# Supplementary Note: Sequential Mutation of a Minibinder Against a Sulfate Adenylate Transferase Subunit 1 Domain from Methanosarcina

## Target surface and starting design

The surface covered by the binder combines the end of a helix, the loop that follows it, and a nearby strand whose backbone is open to pairing. Much of it is greasy, but the far end of the strand runs into a loop carrying charged side chains. The target is the GTPases-Sulfate adenylate transferase subunit 1 protein from Methanosarcina, possibly one domain of it. All structures and all changes in binding described here were computed, not measured.

Target sequence: MHRKRYSVTAEKALEHANAHMINFISTNTPGLENWTEAYIDPKPLELYDPSGRKLYYQFSVYKNSNLIGRIYIGADKKMGHSVQLVELDSKPFDAAKAIKKSIEIAKNEYPDGKIKSTQLVVYDYPAIGVMTVVKDKTTGNEYRIAVLTVVLLLIGDHNAAINILRLGLQSVAKA

Starting binder sequence: MSWRTFEVKVLVDEDGTRHRFYIGRYPGDPDVRVIQIIEAPDGRRVMMPPRRLRDLGIVSEDDLDAWAYRAFLATRHILRR

The two are predicted to dock like this:
């Protein structure tokens, strides 16, 4: 509720992303020459931190229907700068597939649990994963399962902590 | 007078990742900004947020060099994988 005073809406974030893209192009920065005539997909991905706070709006940038980059806009005015990072080269990321995989893993690990939430999480850029929170129907305890790339991350029992077992991080599509 | 983006420094990490620093101005904005672009050996590139020299307290070339080195250290991890 109080976060509403400092939150950035997706619509405002899109305005910021477009304004910054225009400025980047106008500076003739090497490596951004290909962004002339580019456009931003108005539907961002919402990315969260591991504690469940919205961190970024991720906007995909296209030219001639090809993904050419991404602009990350801070979801909270307290971050100081509206633009937080710009990818100048990007590969497609199938967020829906990653979310579906995370839910499947959570159901297999906690078949009697109730899925409470599933969120795209930035652990440490560029490491993006999916965190699924499952509530145990018997004890009421919450368990967190984070999937980075296609590798299962094991989350410790008492659930406020994220434990990451690194087994060779890669994109979900390339594992 | 028109400002254009100029490359002022390149720092190269142990794995070949290049951190290029540019000075430039947005149209109609008198503030000079530094822009950091990071390029991994595999060609992936990211641009860090442009920062105003005024906000960074940069008033000399030595200030810019010191800041760029700190920015390099703070962002070394971004394209390591």

On the target, the helix end contributes Phe24, Ser26 and Thr27, the loop Asn28 to Leu32, and the strand Gln84 to Glu87, leading into Leu88, Asp89, Ser90 and Lys91. Tyr125 and Pro126 lie on a separate loop. The 81-residue binder set its fourth strand against the target strand. There, its Met47 paired backbone to backbone with target Val86, and its Arg45 did the same with target Leu88. Below, "the parent" is the best design so far, and each mutant was compared with it.

## Ile37→Ala + Met47→His

The Ile37→Ala + Met47→His variant of the binder was predicted to lose affinity, by a wide margin. Ile37, on strand 3, had rested against target Leu88. Met47, at the centre of strand 4, had filled a greasy patch formed by target Phe24, Leu32, Val86 and Leu88. No reliable pose emerged for the mutant, so its new contacts are unknown. Both mutations removed nonpolar bulk, which probably suited this patch poorly, but the pair cannot be separated here. The parent was retained.

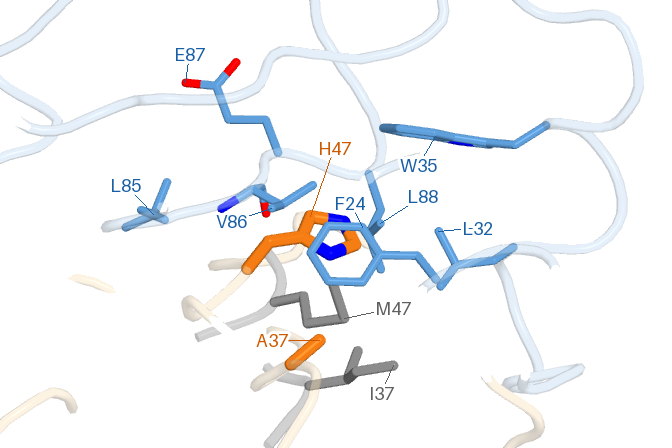
Close-up of Ile37→Ala and Met47→His, with the old side chains in gray, the new ones in orange and target residues, including Phe24, Leu32, Val86 and Leu88, in blue; the variant is laid onto the earlier design's pose. Here and below, any dashes link polar atoms that lie close in one sampled model; only those that persist from model to model count as bonds in the text.

## Met47→Trp

Given Met47→Trp, the variant was expected to fall far short of the parent in binding the target. The mutation replaced the slim, flexible methionine between target Phe24, Leu32, Val86 and Leu88 with a broad aromatic ring system. The model again settled on no dependable arrangement. Tryptophan is also largely nonpolar, so greasiness alone was evidently not enough at this position; its size was the likelier problem. The parent was unchanged.

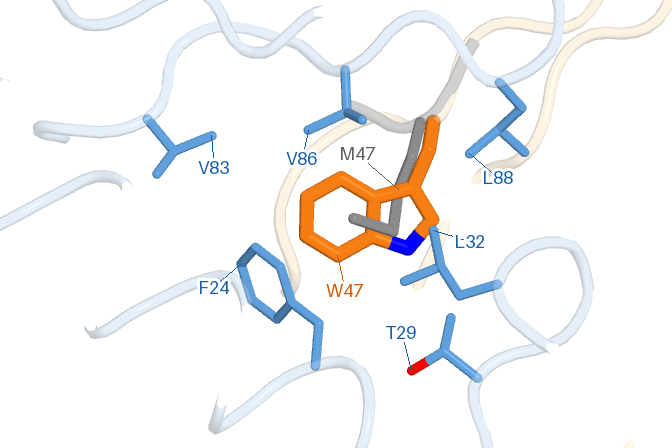
Close-up of Met47→Trp beside target residues Phe24, Thr29, Leu32, Val83, Val86 and Leu88.

## Met47→Arg

When Met47→Arg was applied, contact with the target was expected to weaken severely. Arginine is long and flexible, as methionine is, but it carries a positive charge. The surroundings were the same nonpolar side chains of target Phe24, Leu32, Val86 and Leu88, and the mutant's pose could not be trusted. A plausible reason is the cost of burying a charge where the parent's contacts offered it no acidic partner. The parent was kept.

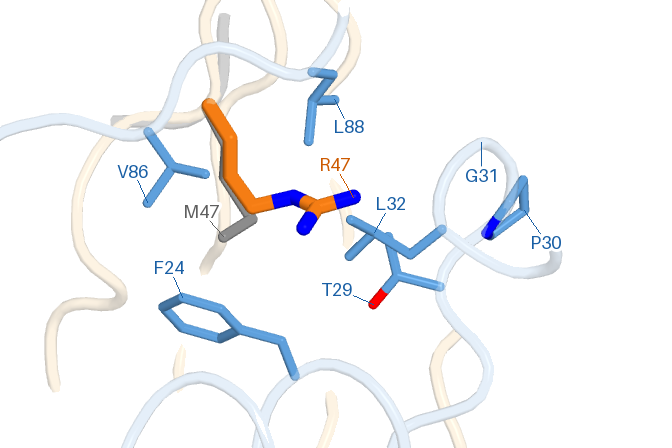
Close-up of Met47→Arg, laid onto the earlier design's pose, with target residues Phe24, Thr29, Pro30, Gly31, Leu32, Val86 and Leu88.

## Arg45→Tyr

The Arg45→Tyr mutant was predicted to bind the target far worse. Arg45 sits on strand 4, two residues before Met47, where the target strand gives way to its charged loop. In the parent it paired with the backbone of target Leu88, lay against Leu88 and Asp89, and formed a salt bridge with Asp89. The mutant yielded no convincing pose, so the fate of the backbone pairing is unknown. Tyrosine has no positive charge to offer Asp89, which probably contributed to the loss. The mutation was not carried forward.

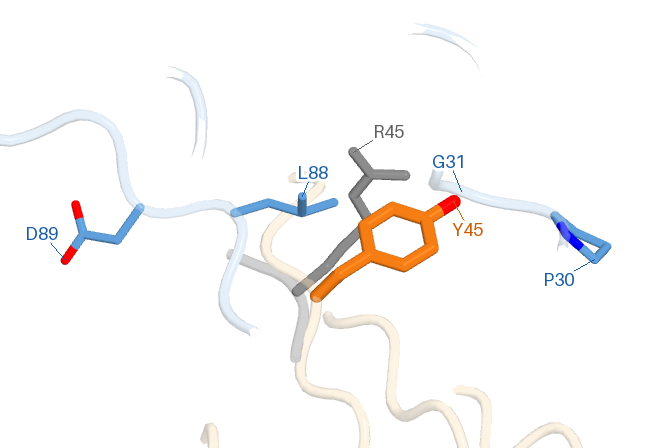
Close-up of Arg45→Tyr near target residues Pro30, Gly31, Leu88 and Asp89.

## Tyr22→Phe + Val46→Ile

The Tyr22→Phe + Val46→Ile variant was predicted to gain affinity, and it became the new parent. On strand 2, Phe22 kept the contact that Tyr22 had made with target Pro30, without the hydroxyl group. On strand 4, Ile46 still lay against target Leu85 and Glu87 but no longer touched Tyr125. Elsewhere, binder Arg81 gained a salt bridge with target Asp124, while Met47 lost its contact with target Leu32. The new salt bridge may have helped, but the two mutations were made together and neither can be credited alone.

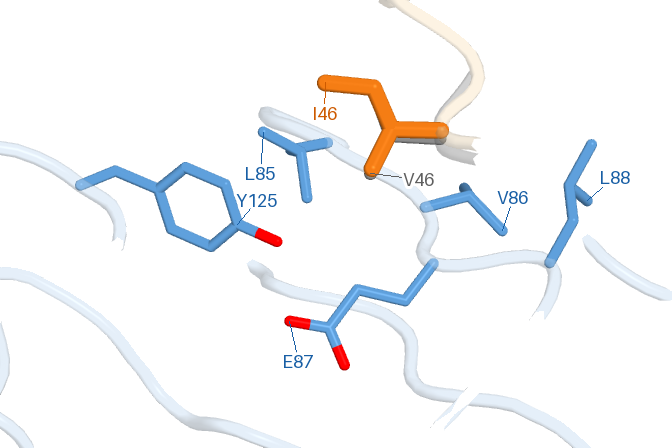
Close-up of Val46→Ile with target residues Leu85, Val86, Glu87, Leu88 and Tyr125.

## Met47→Arg + Arg81→Ser

Given Met47→Arg + Arg81→Ser, the variant was expected to fall far short of the parent in binding the target. Met47 now touched target Phe24 and Val86 and still paired with the Val86 backbone. Arg81, near the end of the chain, contacted target Asp124 and Pro126 and bridged to Asp124. Serine could not have kept that charge pairing. No trustworthy pose was obtained. Since Met47→Arg alone had been as damaging in the starting design, it was probably a major cause here; the share due to Arg81→Ser remains unknown. The parent stood.

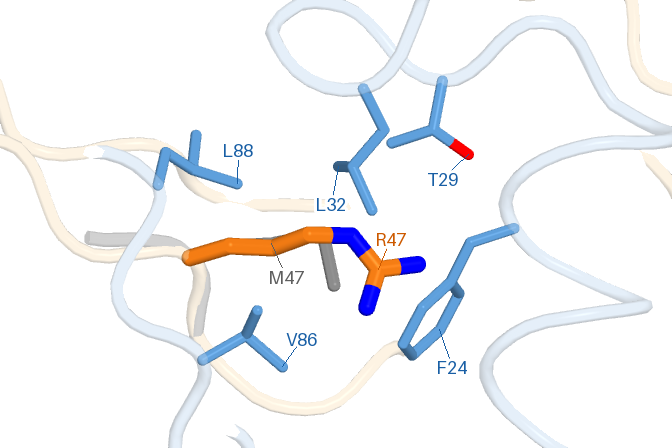
Close-up of Met47→Arg, laid onto the earlier design's pose, with target residues Phe24, Thr29, Leu32, Val86 and Leu88.

## Tyr26→Asp + Met47→Arg

When Tyr26→Asp + Met47→Arg was applied, contact with the target was expected to weaken severely. Tyr26, in a binder loop, had laid its ring against target Asn23 and Thr27 at the helix end. Aspartate is smaller and charged, and offers no ring. Met47 occupied the same greasy site as before. The pose was again unreliable. Arginine at position 47 probably accounted for much of the loss, as in the single mutant, leaving the effect of Tyr26→Asp unresolved. Neither mutation was adopted.

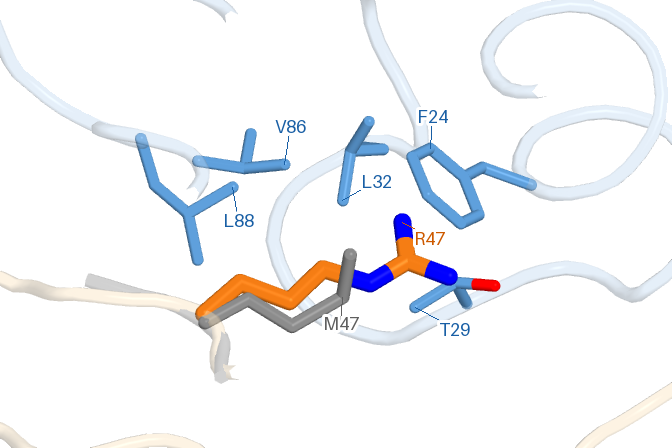
Close-up of Met47→Arg, laid onto the earlier design's pose, with target residues Phe24, Thr29, Leu32, Val86 and Leu88.

## Arg44→Tyr + Arg51→Ile

The Arg44→Tyr + Arg51→Ile mutant was predicted to bind the target better, and it became the parent. Arg44, on strand 4, had made only a marginal contact with target Asp89. Tyr44 hydrogen-bonded to target Glu87 and lay against Glu87, Asp89, Lys91 and Leu152. In the loop after the strand, Ile51 kept the contact of Arg51 with target His81. The side chain of Arg45 also gained a hydrogen bond to the backbone of target Leu88, and Met47 regained contact with Leu88, although the Arg81 salt bridge with target Asp124 was lost. Tyr44's broader contact is the likeliest source of the gain, but the pair was not tested separately.

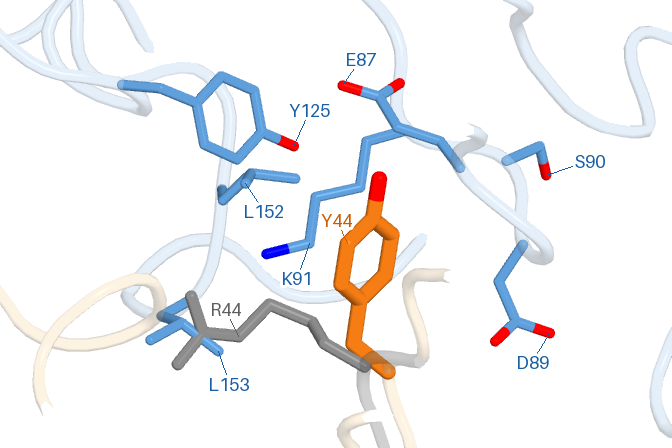
Close-up of Arg44→Tyr with target residues Glu87, Asp89, Ser90, Lys91, Tyr125, Leu152 and Leu153.

## Glu7→Arg

The Glu7→Arg variant was predicted to gain affinity, and it was carried forward as the parent. Position 7, on strand 1, had no steady contact with the target before or after the mutation, which reversed its charge. The whole pose shifted, however. Binder Trp3 now paired backbone to backbone with target Thr27 and lay against Pro30, while Tyr26 hydrogen-bonded to target Thr29. In exchange, contacts from Tyr26 to target Asn23, Pro27 to Ser26 and Ile51 to His81 were lost. The gain may have come through this rearrangement, but the contacts do not show why arginine would cause it.

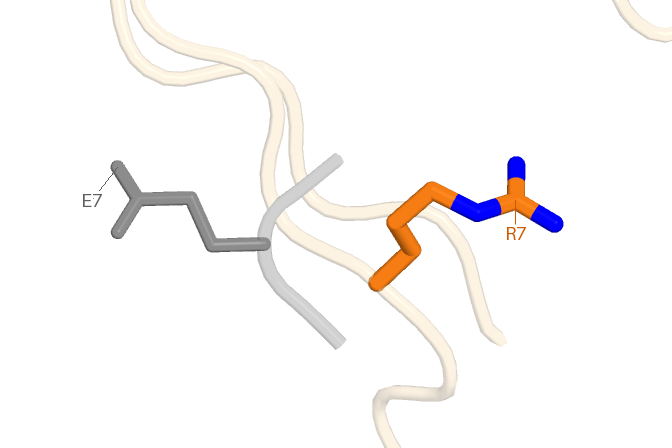
Close-up of Glu7→Arg, with the old binder laid onto the new pose and no target residue close enough to be drawn.

## Arg45→Leu + Leu73→Phe

Given Arg45→Leu + Leu73→Phe, the variant was expected to fall far short of the parent in binding the target. Here the pose could be read. Leu45 kept the backbone pairing with target Leu88 and the contact with its side chain, but lost both the salt bridge and the backbone hydrogen bond to Asp89. Contacts from Ile37 to target Leu88, Tyr44 to Lys91 and Ile46 to Glu87 also disappeared. Residue 73, on the binder's helix, had no steady target contact with either side chain. Loss of the positive charge facing Asp89 was a likely contributor, though Leu73→Phe was not tested alone. The parent remained in place.

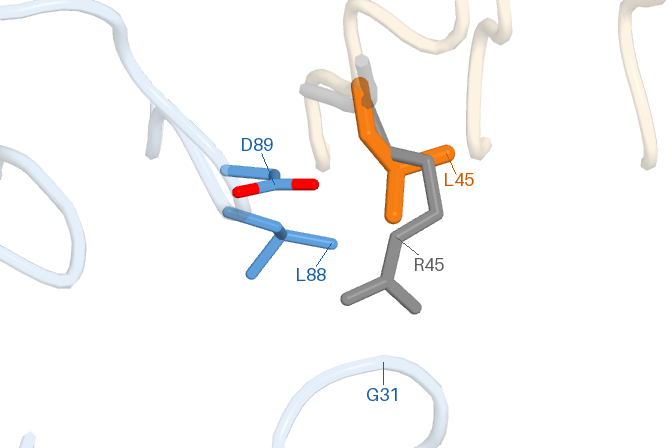
Close-up of Arg45→Leu with target residues Gly31, Leu88 and Asp89.

## Leu73→Ile

When Leu73→Ile was applied, contact with the target was expected to persist essentially unchanged. The mutation exchanged two nonpolar side chains of equal size on the binder's helix, and neither made a steady contact with the target. That is consistent with the small effect. The parent was retained.

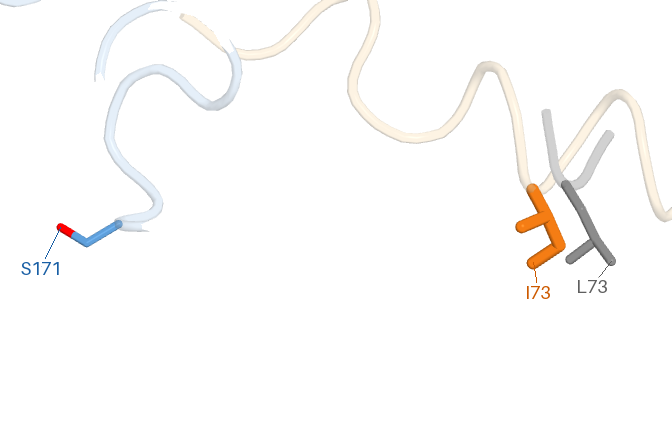
Close-up of Leu73→Ile with target residue Ser171.

## Ser2→Leu + Arg76→Leu

The Ser2→Leu + Arg76→Leu mutant was predicted to bind the target about as well as the parent. Near the start of the chain, Ser2 had hydrogen-bonded to target Asn28; Leu2 instead rested against target Thr27 and Asn28. One polar contact was thus exchanged for nonpolar ones, perhaps with little net effect. Residue 76 touched nothing steadily in either form, so its lost charge left no visible trace at the interface. The parent was not replaced.

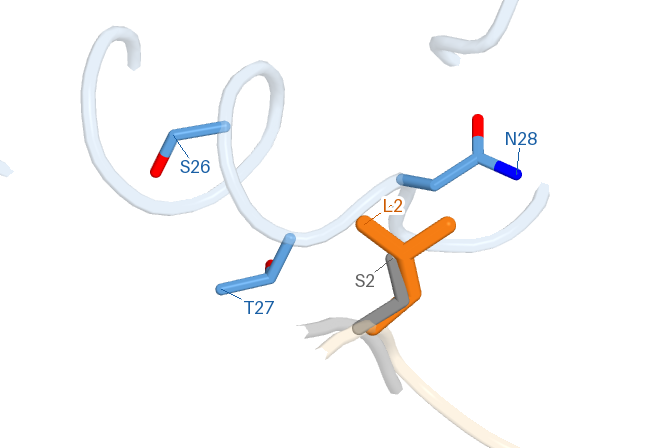
Close-up of Ser2→Leu with target residues Ser26, Thr27 and Asn28.

## Ile46→Val + Leu56→Gln

The Ile46→Val + Leu56→Gln variant was predicted to keep its affinity. This restored the starting design's valine on strand 4, and Val46 held the same contacts with target Leu85 and Glu87 as Ile46 had. The two side chains differ little in size, which may be why the exchange mattered so little. Position 56, in a loop, had no steady target contact as leucine or glutamine. The parent kept Ile46 and Leu56.

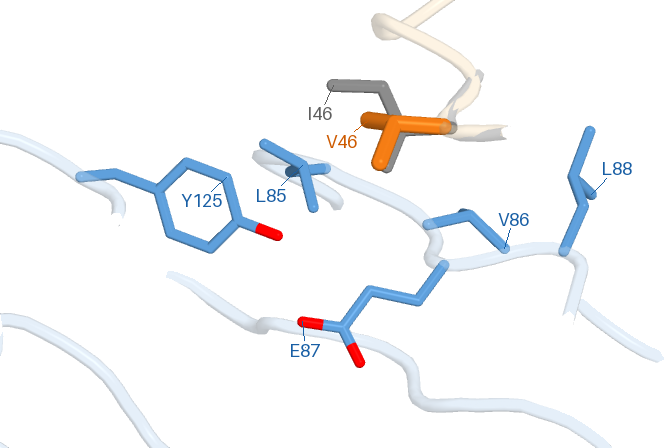
Close-up of Ile46→Val with target residues Leu85, Val86, Glu87, Leu88 and Tyr125.

## Pro49→Met

Given Pro49→Met, the variant was expected to fall short of the parent in binding the target. Pro49 follows strand 4 and had lain against target Gln84. Met49 touched target Val83 instead, and the overall pose moved. One contact had replaced another, so the contacts alone do not explain the loss. Pro49 was kept.

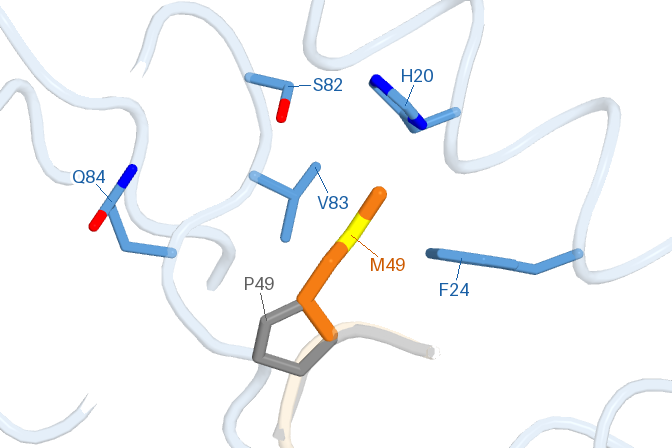
Close-up of Pro49→Met, with the old binder laid onto the new pose and target residues His20, Phe24, Ser82, Val83 and Gln84.

## Ile37→Val + Leu73→Met

When Ile37→Val + Leu73→Met was applied, contact with the target was expected to hold at about the same strength. Ile37 had touched target Pro30 and Leu88. The slightly smaller valine kept only a faint contact with Leu88, yet the predicted binding hardly changed, which suggests that this edge tolerates a small loss of bulk. Met73, like Leu73, stayed clear of the target. The parent was unchanged.

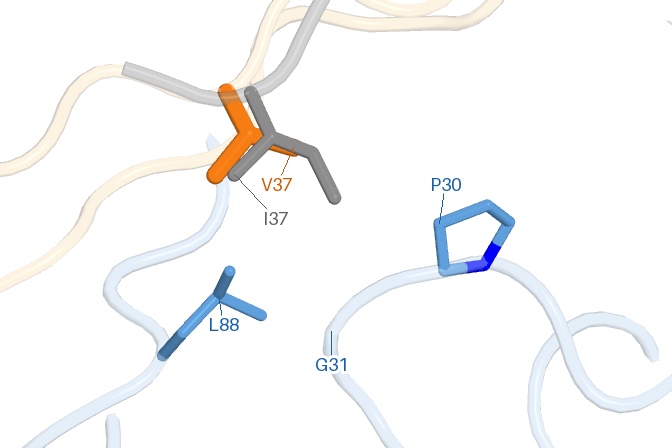
Close-up of Ile37→Val with target residues Pro30, Gly31 and Leu88.

## Arg80→Gln

The Arg80→Gln mutant was predicted to bind the target about as well as the parent. Arg80, near the end of the chain, had only grazed target Leu153, and Gln80 made no steady contact. The pose shifted somewhat. With so slight a contact to lose, removing the charge probably cost little. The parent was retained.

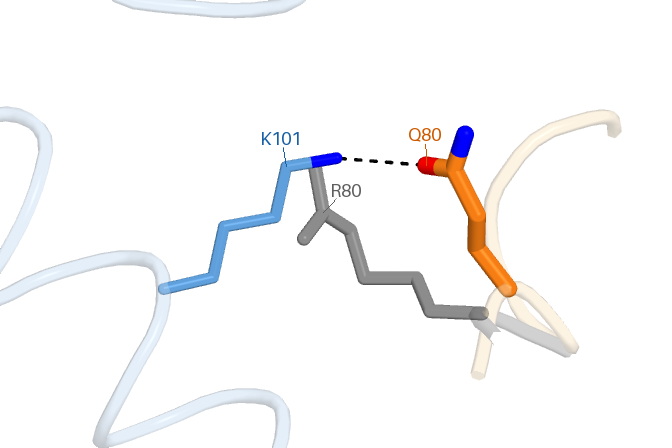
Close-up of Arg80→Gln, with the old binder laid onto the new pose and target residue Lys101.

## Ala74→Ser + Ile78→Arg

The Ala74→Ser + Ile78→Arg variant was predicted to keep its affinity. Position 78, in the loop after the helix, touched target Tyr125 as isoleucine and still did so as arginine, whose long side chain is partly nonpolar. That may be why the change was tolerated. Position 74, on the helix, had no steady contact in either form. The parent was not replaced.

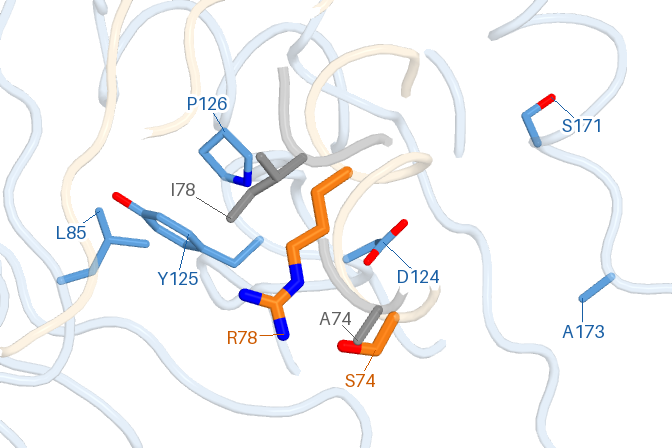
Close-up of Ile78→Arg and Ala74→Ser with target residues Leu85, Asp124, Tyr125, Pro126, Ser171 and Ala173.

## The overall best design

The overall best was the parent established by Glu7→Arg. It carried Glu7→Arg, Tyr22→Phe, Arg44→Tyr, Val46→Ile and Arg51→Ile, and was predicted to bind far better than the starting design. Its modelled interface was confident. Besides the contacts already described, binder Asp42 formed a salt bridge with target Lys91.

Final binder sequence: MSWRTFRVKVLVDEDGTRHRFFIGRYPGDPDVRVIQIIEAPDGYRIMMPPIRLRDLGIVSEDDLDAWAYRAFLATRHILRR

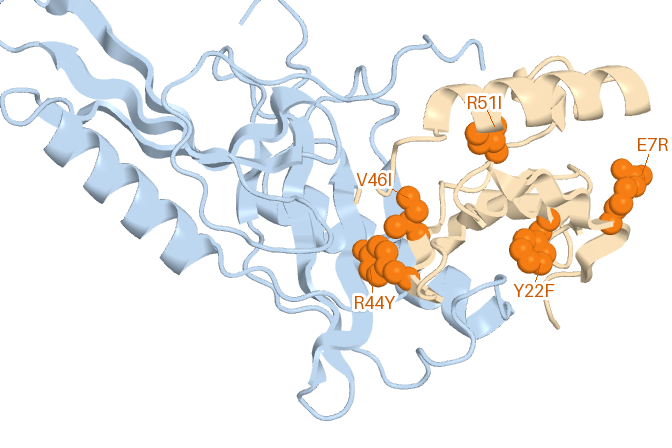
The whole final complex, with the target in pale blue, the binder in pale orange and the side chains that differ from the starting design shown as orange spheres.

## What this surface asks of a binder

The predictions favored a binder strand paired with target Val86 and Leu88. At its centre, position 47 called for a slim, flexible, nonpolar side chain. Methionine met that need among target Phe24, Leu32, Val86 and Leu88, whereas tryptophan and arginine each failed alone and histidine failed alongside Ile37→Ala.

Position 45 favored a positive charge facing target Asp89. Tyrosine was far worse alone, and leucine was far worse in a pair, even with the backbone pairing to Leu88 intact. At position 44, tyrosine appeared useful for reaching target Glu87, Asp89 and Lys91, though it arrived together with Ile51.

Around these sites, the predictions favored proline over methionine at position 49. They allowed isoleucine or valine at positions 37 and 46, serine or leucine at position 2, and isoleucine or arginine at position 78, with the caveat that most of these were tested in pairs. Phe22 and Trp3 both met target Pro30, which points to a place for aromatic side chains there, although neither contact was tested in isolation.

The clearest things to avoid were bulk or charge at position 47 and the loss of positive charge at position 45. Glu7→Arg adds a caution: a residue with no steady contact of its own can still accompany a shift of the whole pose, so distance from the target does not guarantee a neutral mutation.